# Editing a nanobody against an Immunity protein 45 domain-containing protein

The target was an Immunity protein 45 domain-containing protein from Gammaproteobacteria.

Target sequence: MKLVDCNMDWFPHGTVFRLPGKYPYENLVDFMVYDPAITDRGQGLMVSSGYKAGLILVLLPKESSTKGDLYRHSIEKNWLIKNWSQWVYPECPVSEVYVSEGYNAEPISMALT

Starting nanobody, numbered sequentially along the chain: QVQLVESGGGLVQAGGSLRLSCAASGFTGRVWRMEWYRQAPGKEREGVAYIIGEGHGTRYADSVKGRFTISRDNAKNTVYLQMNSLKPEDTAVYYCNVVDSTNGTNFNRYWGQGTQVTVSA

Predicted starting complex, target first:
């Protein structure tokens, strides 16, 4: 589902944004919401796909979180859409960004035979 | 059809406890996020607690930390709110909210009808 079309108000840690990338990224790139553990900033986005996986893309400002103490570990959707070009990745218009709940882990089977 | 049924509200004296339940049924996707909100008369609806995924991503409003515990029974698609040490300020209609996802990418958000919690002095 496109970020601009989803019926969500905020995104927790682990949320993945998938979008068309330009050099140095692959043709599709993932940015994942993570906890920077820094008290004077909002949440961070990191590259979570491809050769650049692990690169810190940005530390967002405190204003990027939904107001209220419950949501300080989140990214508010409307703020993200409005500020995408300034803070995240102007090489891709926000209208082309897809959102997912993140990576689903399957239990590792102990019986591989 | 998706249905959310809240229960467990009622009248309780300050210092007492209640356990709210929200039973979710009719989902065709994965239940990703479950939340409790509350609304007191003449006030805006406010978030109380949420739980992400299988139950390890829990957060609480500062006003309820240490008193309320959110939990989830994944087999029953049911979320609980254990409310201890209740205060008159906790008086509100409590609403369940559920977000499901199909393939992790198509999100739908649903609201319950609410359950009244009244805490007397």
């Amino acid at each position: 589902m496109k970020l601009v079309d989803c019926n969500m108000d905020w995104f927790p840690h682990g949320t993945v944004f998938r979008l068309p990338g330009k050099y140095p990224y692959e043709n599709l790139v993932d940015f994942m919401v993570y906890d920077p553990a820094i008290t004077d900033r909002g949440q961070g986005l990191m590259v979570s796909s491809g050769y650049k996986a692990g690169l810190i893309l940005v530390l967002l400002p405190k204003e990027s979180s939904t107001k209220g103490d419950l949501y300080r570990h989140s990214i508010e959707k409307n703020w993200l859409i409005k500020n995408w070009s300034q803070w995240v990745y102007p090489e891709c218009p926000v209208s082309e960004v897809y959102v997912s709940e993140g990576y689903n882990a399957e239990p590792i089977s102990m019986a591989l035979t | 059809q998706v249905q959310l049924v809240e229960s467990g509200g009622g009248l309780v004296q300050a210092g007492g406890s209640l356990r709210l339940s929200c039973a979710a049924s009719g989902f065709t996707g994965r239940v990703w996020r479950m939340e409790w909100y509350r609304q007191a008369p003449g006030k805006e609806r406010e978030g109380v607690a949420y739980i992400i995924g299988e139950g390890h991503g829990t957060r609480y409003a500062d006003s309820v930390k240490g008193r309320f515990t959110i939990s989830r029974d994944n087999a029953k698609n049911t979320v609980y709110l254990q409310m201890n040490s209740l205060k008159p300020e906790d008086t509100a209609v409590y609403y369940c909210n559920v977000v499901d996802s199909t393939n992790g990418t198509n999100f739908n958000r649903y609201w319950g009808q609410g359950t009244q919690v009244t805490v007397s002095a």

All structures and binding effects described here were predicted by computation, and none was measured in a laboratory.

## CDR3 and its neighbours

In round 1, introducing N106D+R109Y into the binder was a neutral change for predicted binding. Binder position 106 only grazed target M1, whether as asparagine or aspartate. At 109, the arginine's salt bridge to target D9 gave way to a tyrosine that lay against target N7 and M8 and hydrogen-bonded to the N7 backbone. This may have been an even trade of a charge pair for buried surface. The starting design remained the template, the best design so far and the basis for the next edits.

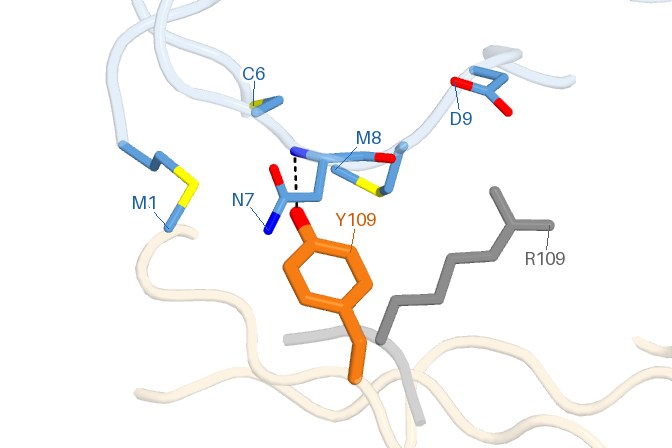
Binder edit R109Y beside target M1, C6, N7, M8 and D9, with the old side chain in gray, the new one in orange and the target's residues in blue. The close-ups each come from a single predicted structure, whose polar contacts are dashed; only those that persist from model to model count as bonds in the text.

In round 2, the I52V+S101R variant was predicted to perform much worse against the target than the template. Binder I52, in CDR2, had rested on target W10 and P12, while binder S101, in CDR3, had hydrogen-bonded to target E101. The variant could not be placed reliably on the target, so there were no new contacts to read. Valine may have been too short, or arginine too bulky despite its complementary charge, but the two effects could not be separated.

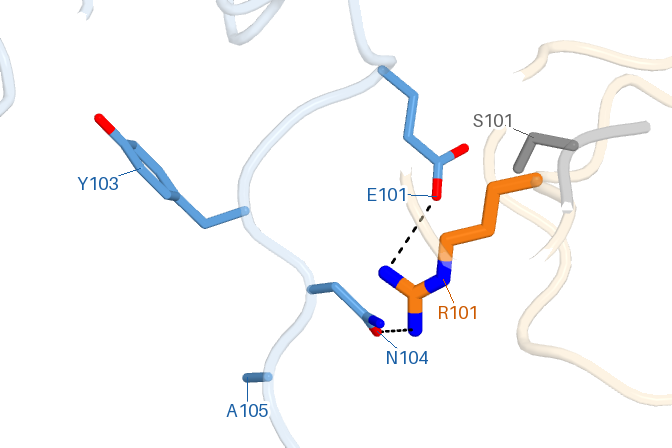
Binder edit S101R with target E101, Y103, N104 and A105.

Round 3 tried N106D alone, and according to the prediction it made the binder no better or worse at holding the target. The aspartate merely brushed target M1, as the asparagine had, so the added charge apparently had little to interact with. The template stayed as it was.

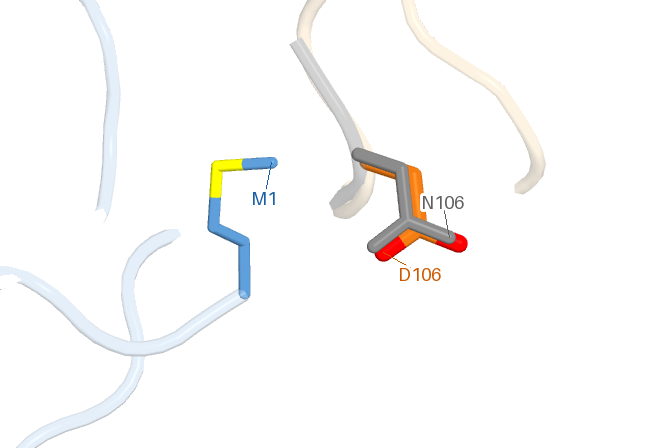
Binder edit N106D near target M1.

In round 4, the D100E+R109Y variant was a better predicted binder than the template. Binder position 100 had no lasting contact with the target before or after. Binder Y109 again gave up the arginine's salt bridge and lay on target M8, this time hydrogen-bonding to target D9. Elsewhere, binder E35 gained hydrogen bonds to target W10 and Y71, and binder F107 reached target M1.

Since R109Y had brought no gain alongside N106D, the glutamate may have helped by adjusting the loop. It was never tried alone, however, so the credit belonged to the pair. Both edits were carried forward in the new template.

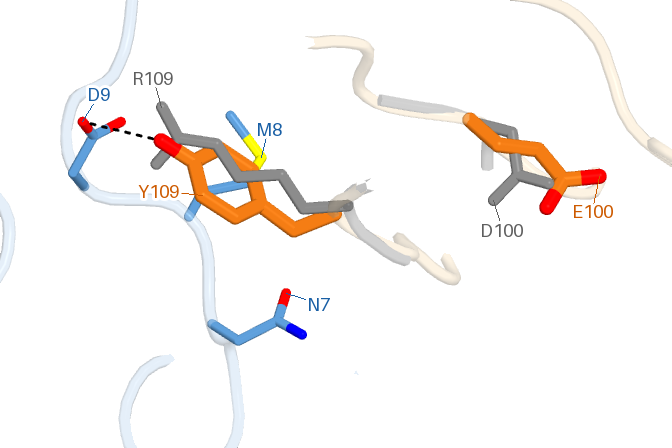
Binder edits D100E+R109Y with target N7, M8 and D9.

## The surface around target M8 and E101

In round 5, F107L was a large setback for predicted binding. Binder F107 had nestled among target M1, M8, V99, S100 and E101, bridging the target's N-terminal stretch and a strand much later in its sequence. With leucine there, no convincing complex emerged. Leucine is hydrophobic too, so the loss suggested that this patch needed the reach and flat face of the ring.

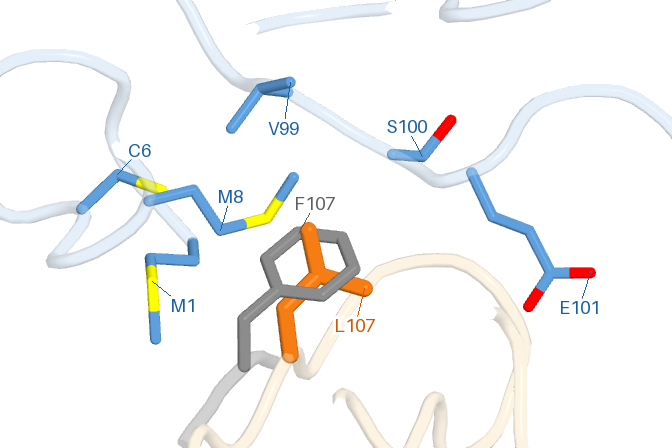
Binder edit F107L among target M1, C6, M8, V99, S100 and E101.

The V99Y variant of round 6 performed far worse than the template in the computation. Binder V99, at the base of CDR3, had sat against target M8, and the tyrosine variant had no well-defined binding position. Binder W32, F107 and Y109 also gathered around that methionine, probably leaving too little room for another ring.

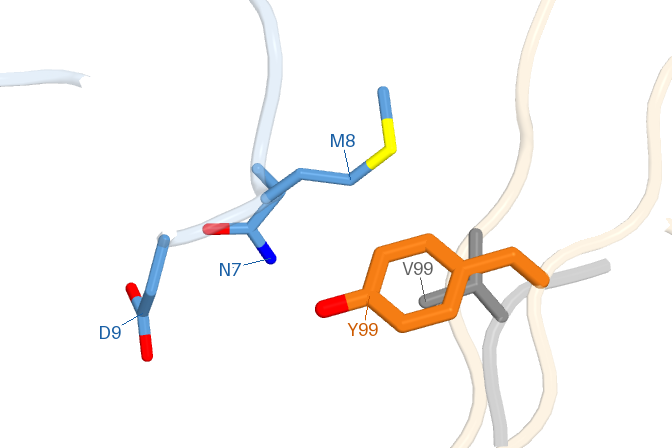
Binder edit V99Y beside target N7, M8 and D9.

In round 7, G104F+N106F made the binder much worse at holding the target, according to the prediction. Binder G104 had formed a main-chain hydrogen bond with the backbone of target E101. F104 bonded to the backbone of target M1 instead and spread its ring over target V16, R18, Y98, V99 and S100, while binder F106 hardly met the target.

Meanwhile, the salt bridges from binder R30 to target E101 and from binder R33 to target D9 disappeared. The new hydrophobic contacts seem to have come at the price of a shifted interface, although neither edit could be blamed individually.

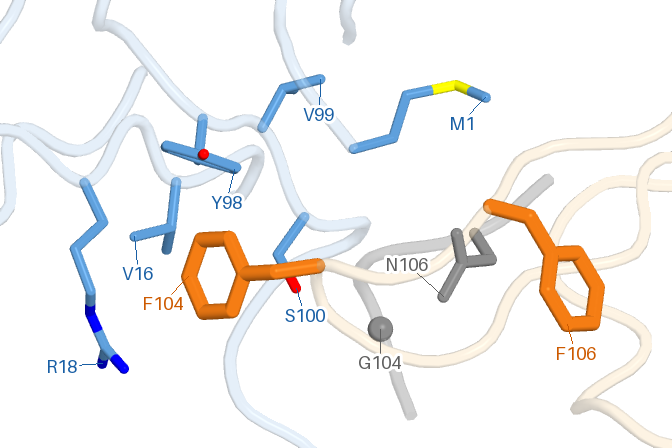
Binder edits G104F+N106F with target M1, V16, R18, Y98, V99 and S100, the old binder superimposed on the new pose.

In round 8, the S101D variant was a far worse predicted binder than the template. The binder's serine had hydrogen-bonded to target E101, and with aspartate no dependable arrangement was found. Repulsion between carboxylates was a plausible cause. Arginine had also fared badly here, albeit alongside I52V, so a small, neutral hydrogen-bonding group may have suited this spot better than either charge.

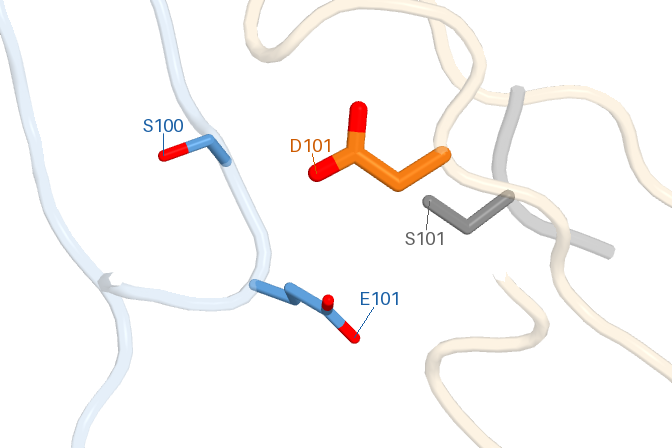
Binder edit S101D next to target S100 and E101.

## Across the framework and the binding loops

Round 9 introduced V48W+A49F into the binder's framework, a severe setback for modelled binding. Both original residues had only skimmed target L70, and the variant did not dock convincingly. Such slight contacts did not explain the loss. These positions usually face into a nanobody's core, where large aromatic groups could distort the strand that carries binder Y50.

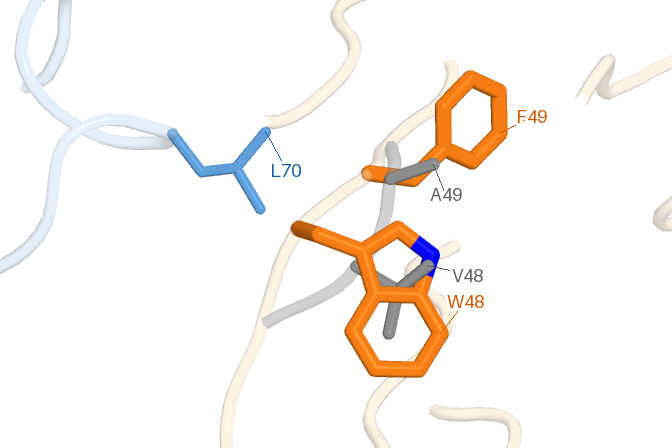
Binder edits V48W+A49F near target L70, the variant superimposed on the earlier design's pose.

In round 10, the R30P variant was computed to perform much worse against the target than the template. Binder R30, in CDR1, had formed a salt bridge with target E101, and the proline variant had no trustworthy bound structure. Proline removes the charge and also restricts the backbone, so either the missing ion pair or a reshaped loop could have been responsible.

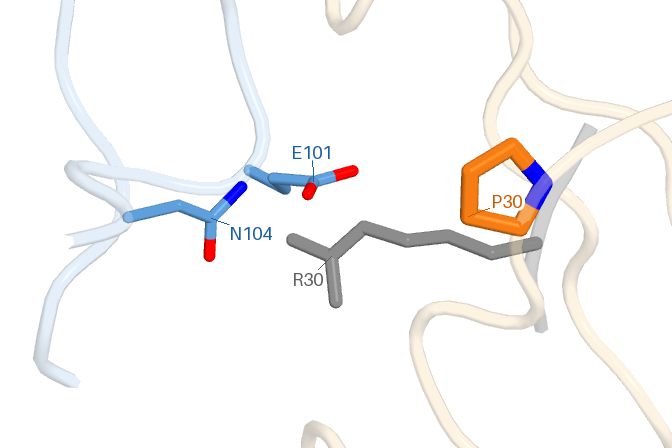
Binder edit R30P with target E101 and N104.

Round 11 combined Y50D+G104N, which by prediction left the binder far less able to hold the target. Binder Y50, in CDR2, had lain against target W10, L70 and Y71, and binder G104 had paired with the backbone of target E101. The variant's placement was too uncertain to interpret. Aspartate would be a poor partner for that hydrophobic cluster, and asparagine might not adopt the glycine's conformation, so either edit could have done the damage.

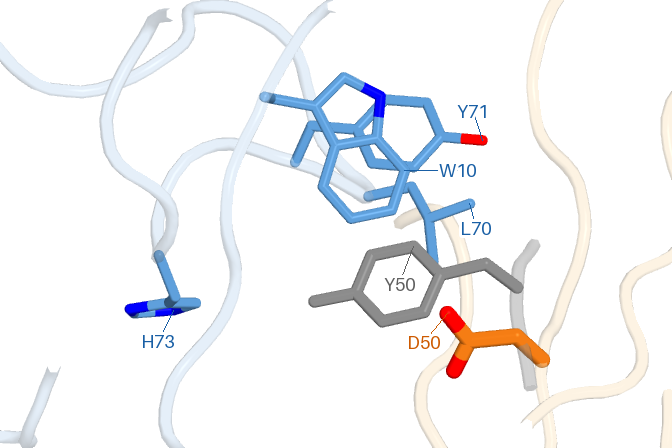
Binder edit Y50D facing target W10, L70, Y71 and H73.

The R30L+I52P variant of round 12 was expected to be a much weaker binder than the template. It gave up the arginine that paired with target E101 and the isoleucine that covered target W10 and P12, and it yielded no reliable complex. Proline may also have disturbed the strand leading into CDR2. The result agreed with the earlier losses involving binder positions 30 and 52 without isolating either.

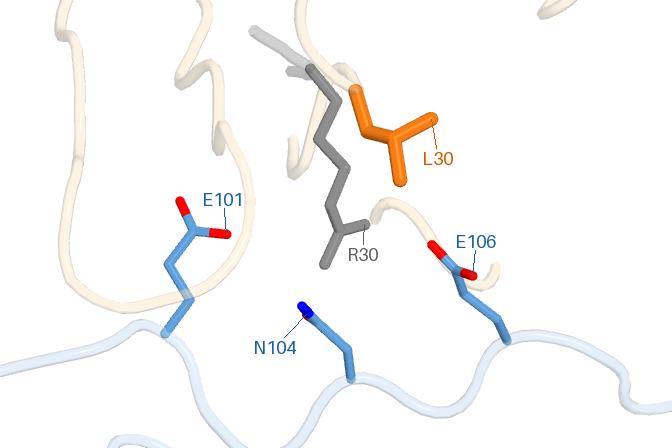
Binder edit R30L with target E101, N104 and E106.

In round 13, T105L was a major setback for predicted binding. The binder's leucine kept the threonine's main-chain hydrogen bond with target M1 and added a contact with target S100. Farther away, though, binder R33 lost its salt bridge to target D9 and came to rest on target M8, and binder E35 lost its hydrogen bond to target W10. Replacing the small, beta-branched threonine may have altered CDR3 enough to change how the whole binder sat.

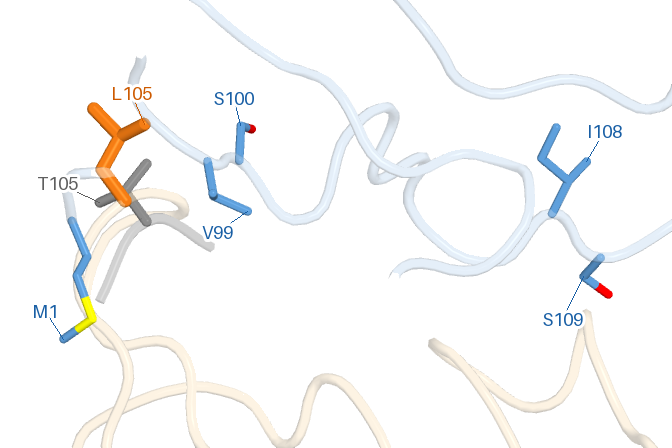
Binder edit T105L among target M1, V99, S100, I108 and S109.

In round 14, the Y50A+F107W variant performed far worse than the template in the prediction. Alanine removed the ring that had met target W10, L70 and Y71, while tryptophan enlarged the one lodged among target M1, M8 and V99. No clear binding mode remained. A cavity at one patch or crowding at the other could account for this, but the shares were unknown.

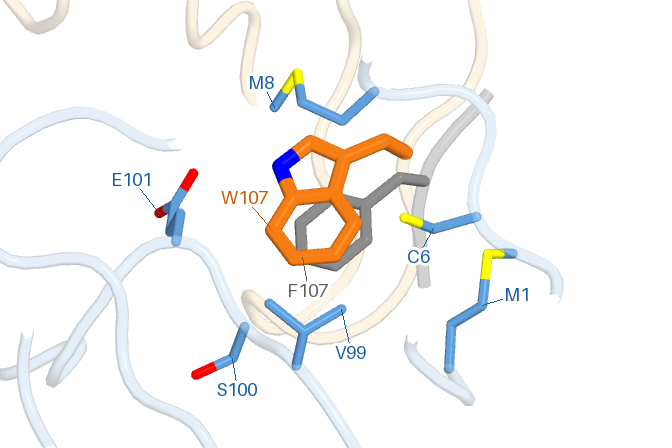
Binder edit F107W among target M1, C6, M8, V99, S100 and E101.

According to the prediction for round 15, G47K made the binder much worse at holding the target. This framework glycine had been in only glancing contact with target L70 and Y71, and the lysine variant could not be positioned with any certainty. The absence of a side chain probably left room for that target loop, whereas lysine would put a long, charged group beside its hydrophobic residues. The round 4 design was still the template.

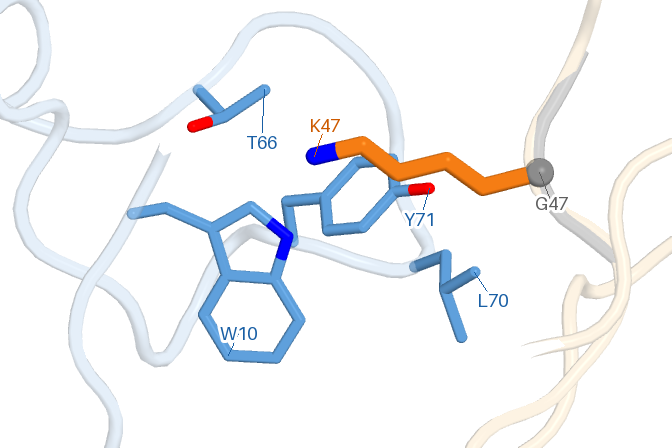
Binder edit G47K with target W10, T66, L70 and Y71, the variant superimposed on the earlier design's pose.

## The C-terminal side of CDR3

In round 16, the N108G variant was a better predicted binder than the template. Neither asparagine nor glycine at binder position 108 made a persistent contact with the target. Elsewhere, hydrogen bonds from binder Y109 to target D9 and from the binder D62 backbone to target D69 were lost, as was a like-charge approach between binder K65 and target R72.

These contacts did not clearly explain the gain. Glycine may have let the backbone relax between binder F107 and Y109. The edit was carried forward into the template.

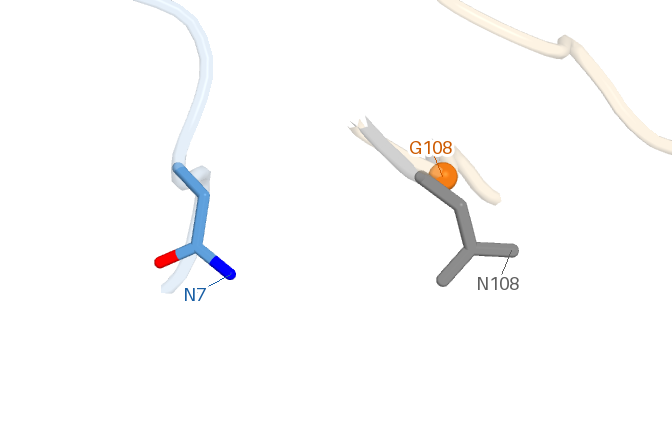
Binder edit N108G near target N7.

Round 17 introduced F107L into this new template, and it was again a large setback for predicted binding. This time the complex could be read. Where the phenylalanine had touched target M1, M8, V99, S100 and E101, leucine reached only V99. Binder R33 also lost its salt bridge to target D9, and binder I52 came away from target W10. The ring therefore seemed to help seat the binder well beyond its own patch, and the edit was not kept.

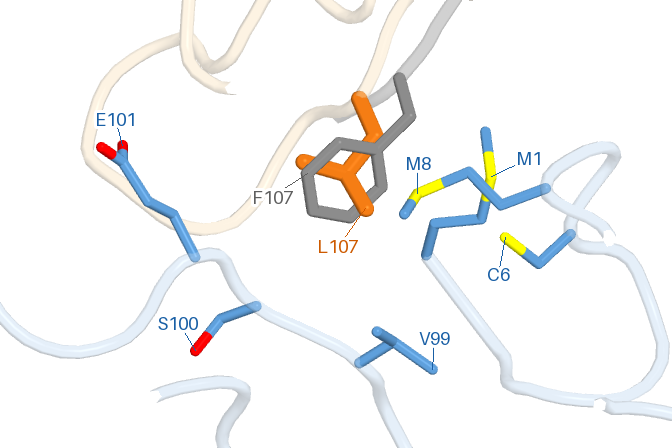
Binder edit F107L with target M1, C6, M8, V99, S100 and E101.

## The whole interface

The best design overall came from round 16. It carried D100E+N108G+R109Y, had a confidently modelled interface and was predicted to bind far better than the starting nanobody.

Final sequence: QVQLVESGGGLVQAGGSLRLSCAASGFTGRVWRMEWYRQAPGKEREGVAYIIGEGHGTRYADSVKGRFTISRDNAKNTVYLQMNSLKPEDTAVYYCNVVESTNGTNFGYYWGQGTQVTVSA

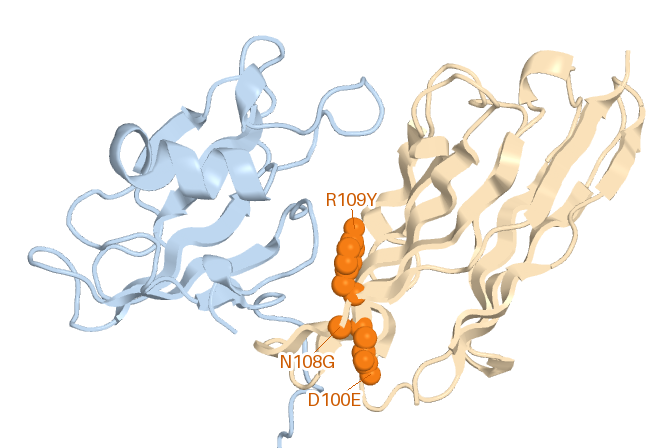
The whole final complex, with the target in pale blue, the binder in pale orange and the side chains that differ from the start as orange spheres.

The predictions favored a binder that covered the hydrophobic surfaces around target M8 and W10 with closely fitting side chains. Around M8, that meant phenylalanine at binder 107 and a compact valine at binder 99, with binder W32 and Y109 alongside. Around target W10, P12, L70 and Y71, it meant the binder's aromatic Y50 and branched I52, though those were only ever changed together with other positions. Binder E35 and Y37, never edited, added hydrogen bonds to target Y71.

Among polar contacts, the predictions favored partners for target E101 and D9. E101 was held by a positive charge at binder 30, a small hydroxyl at binder 101 and the backbone of binder G104. Target D9 paired with binder R33, a salt bridge missing from every much weaker predicted binder whose contacts could be read.

The predictions went against added bulk at binder 47, 99 and 105 and at the pairs 48 with 49 and 104 with 106. They also went against proline at binder 30, aspartate at 101 and leucine at 107, although the peripheral position 106 accepted aspartate. What they favored was keeping the central contacts intact while adjusting the CDR3 residues beside them, including some with no steady hold on the target.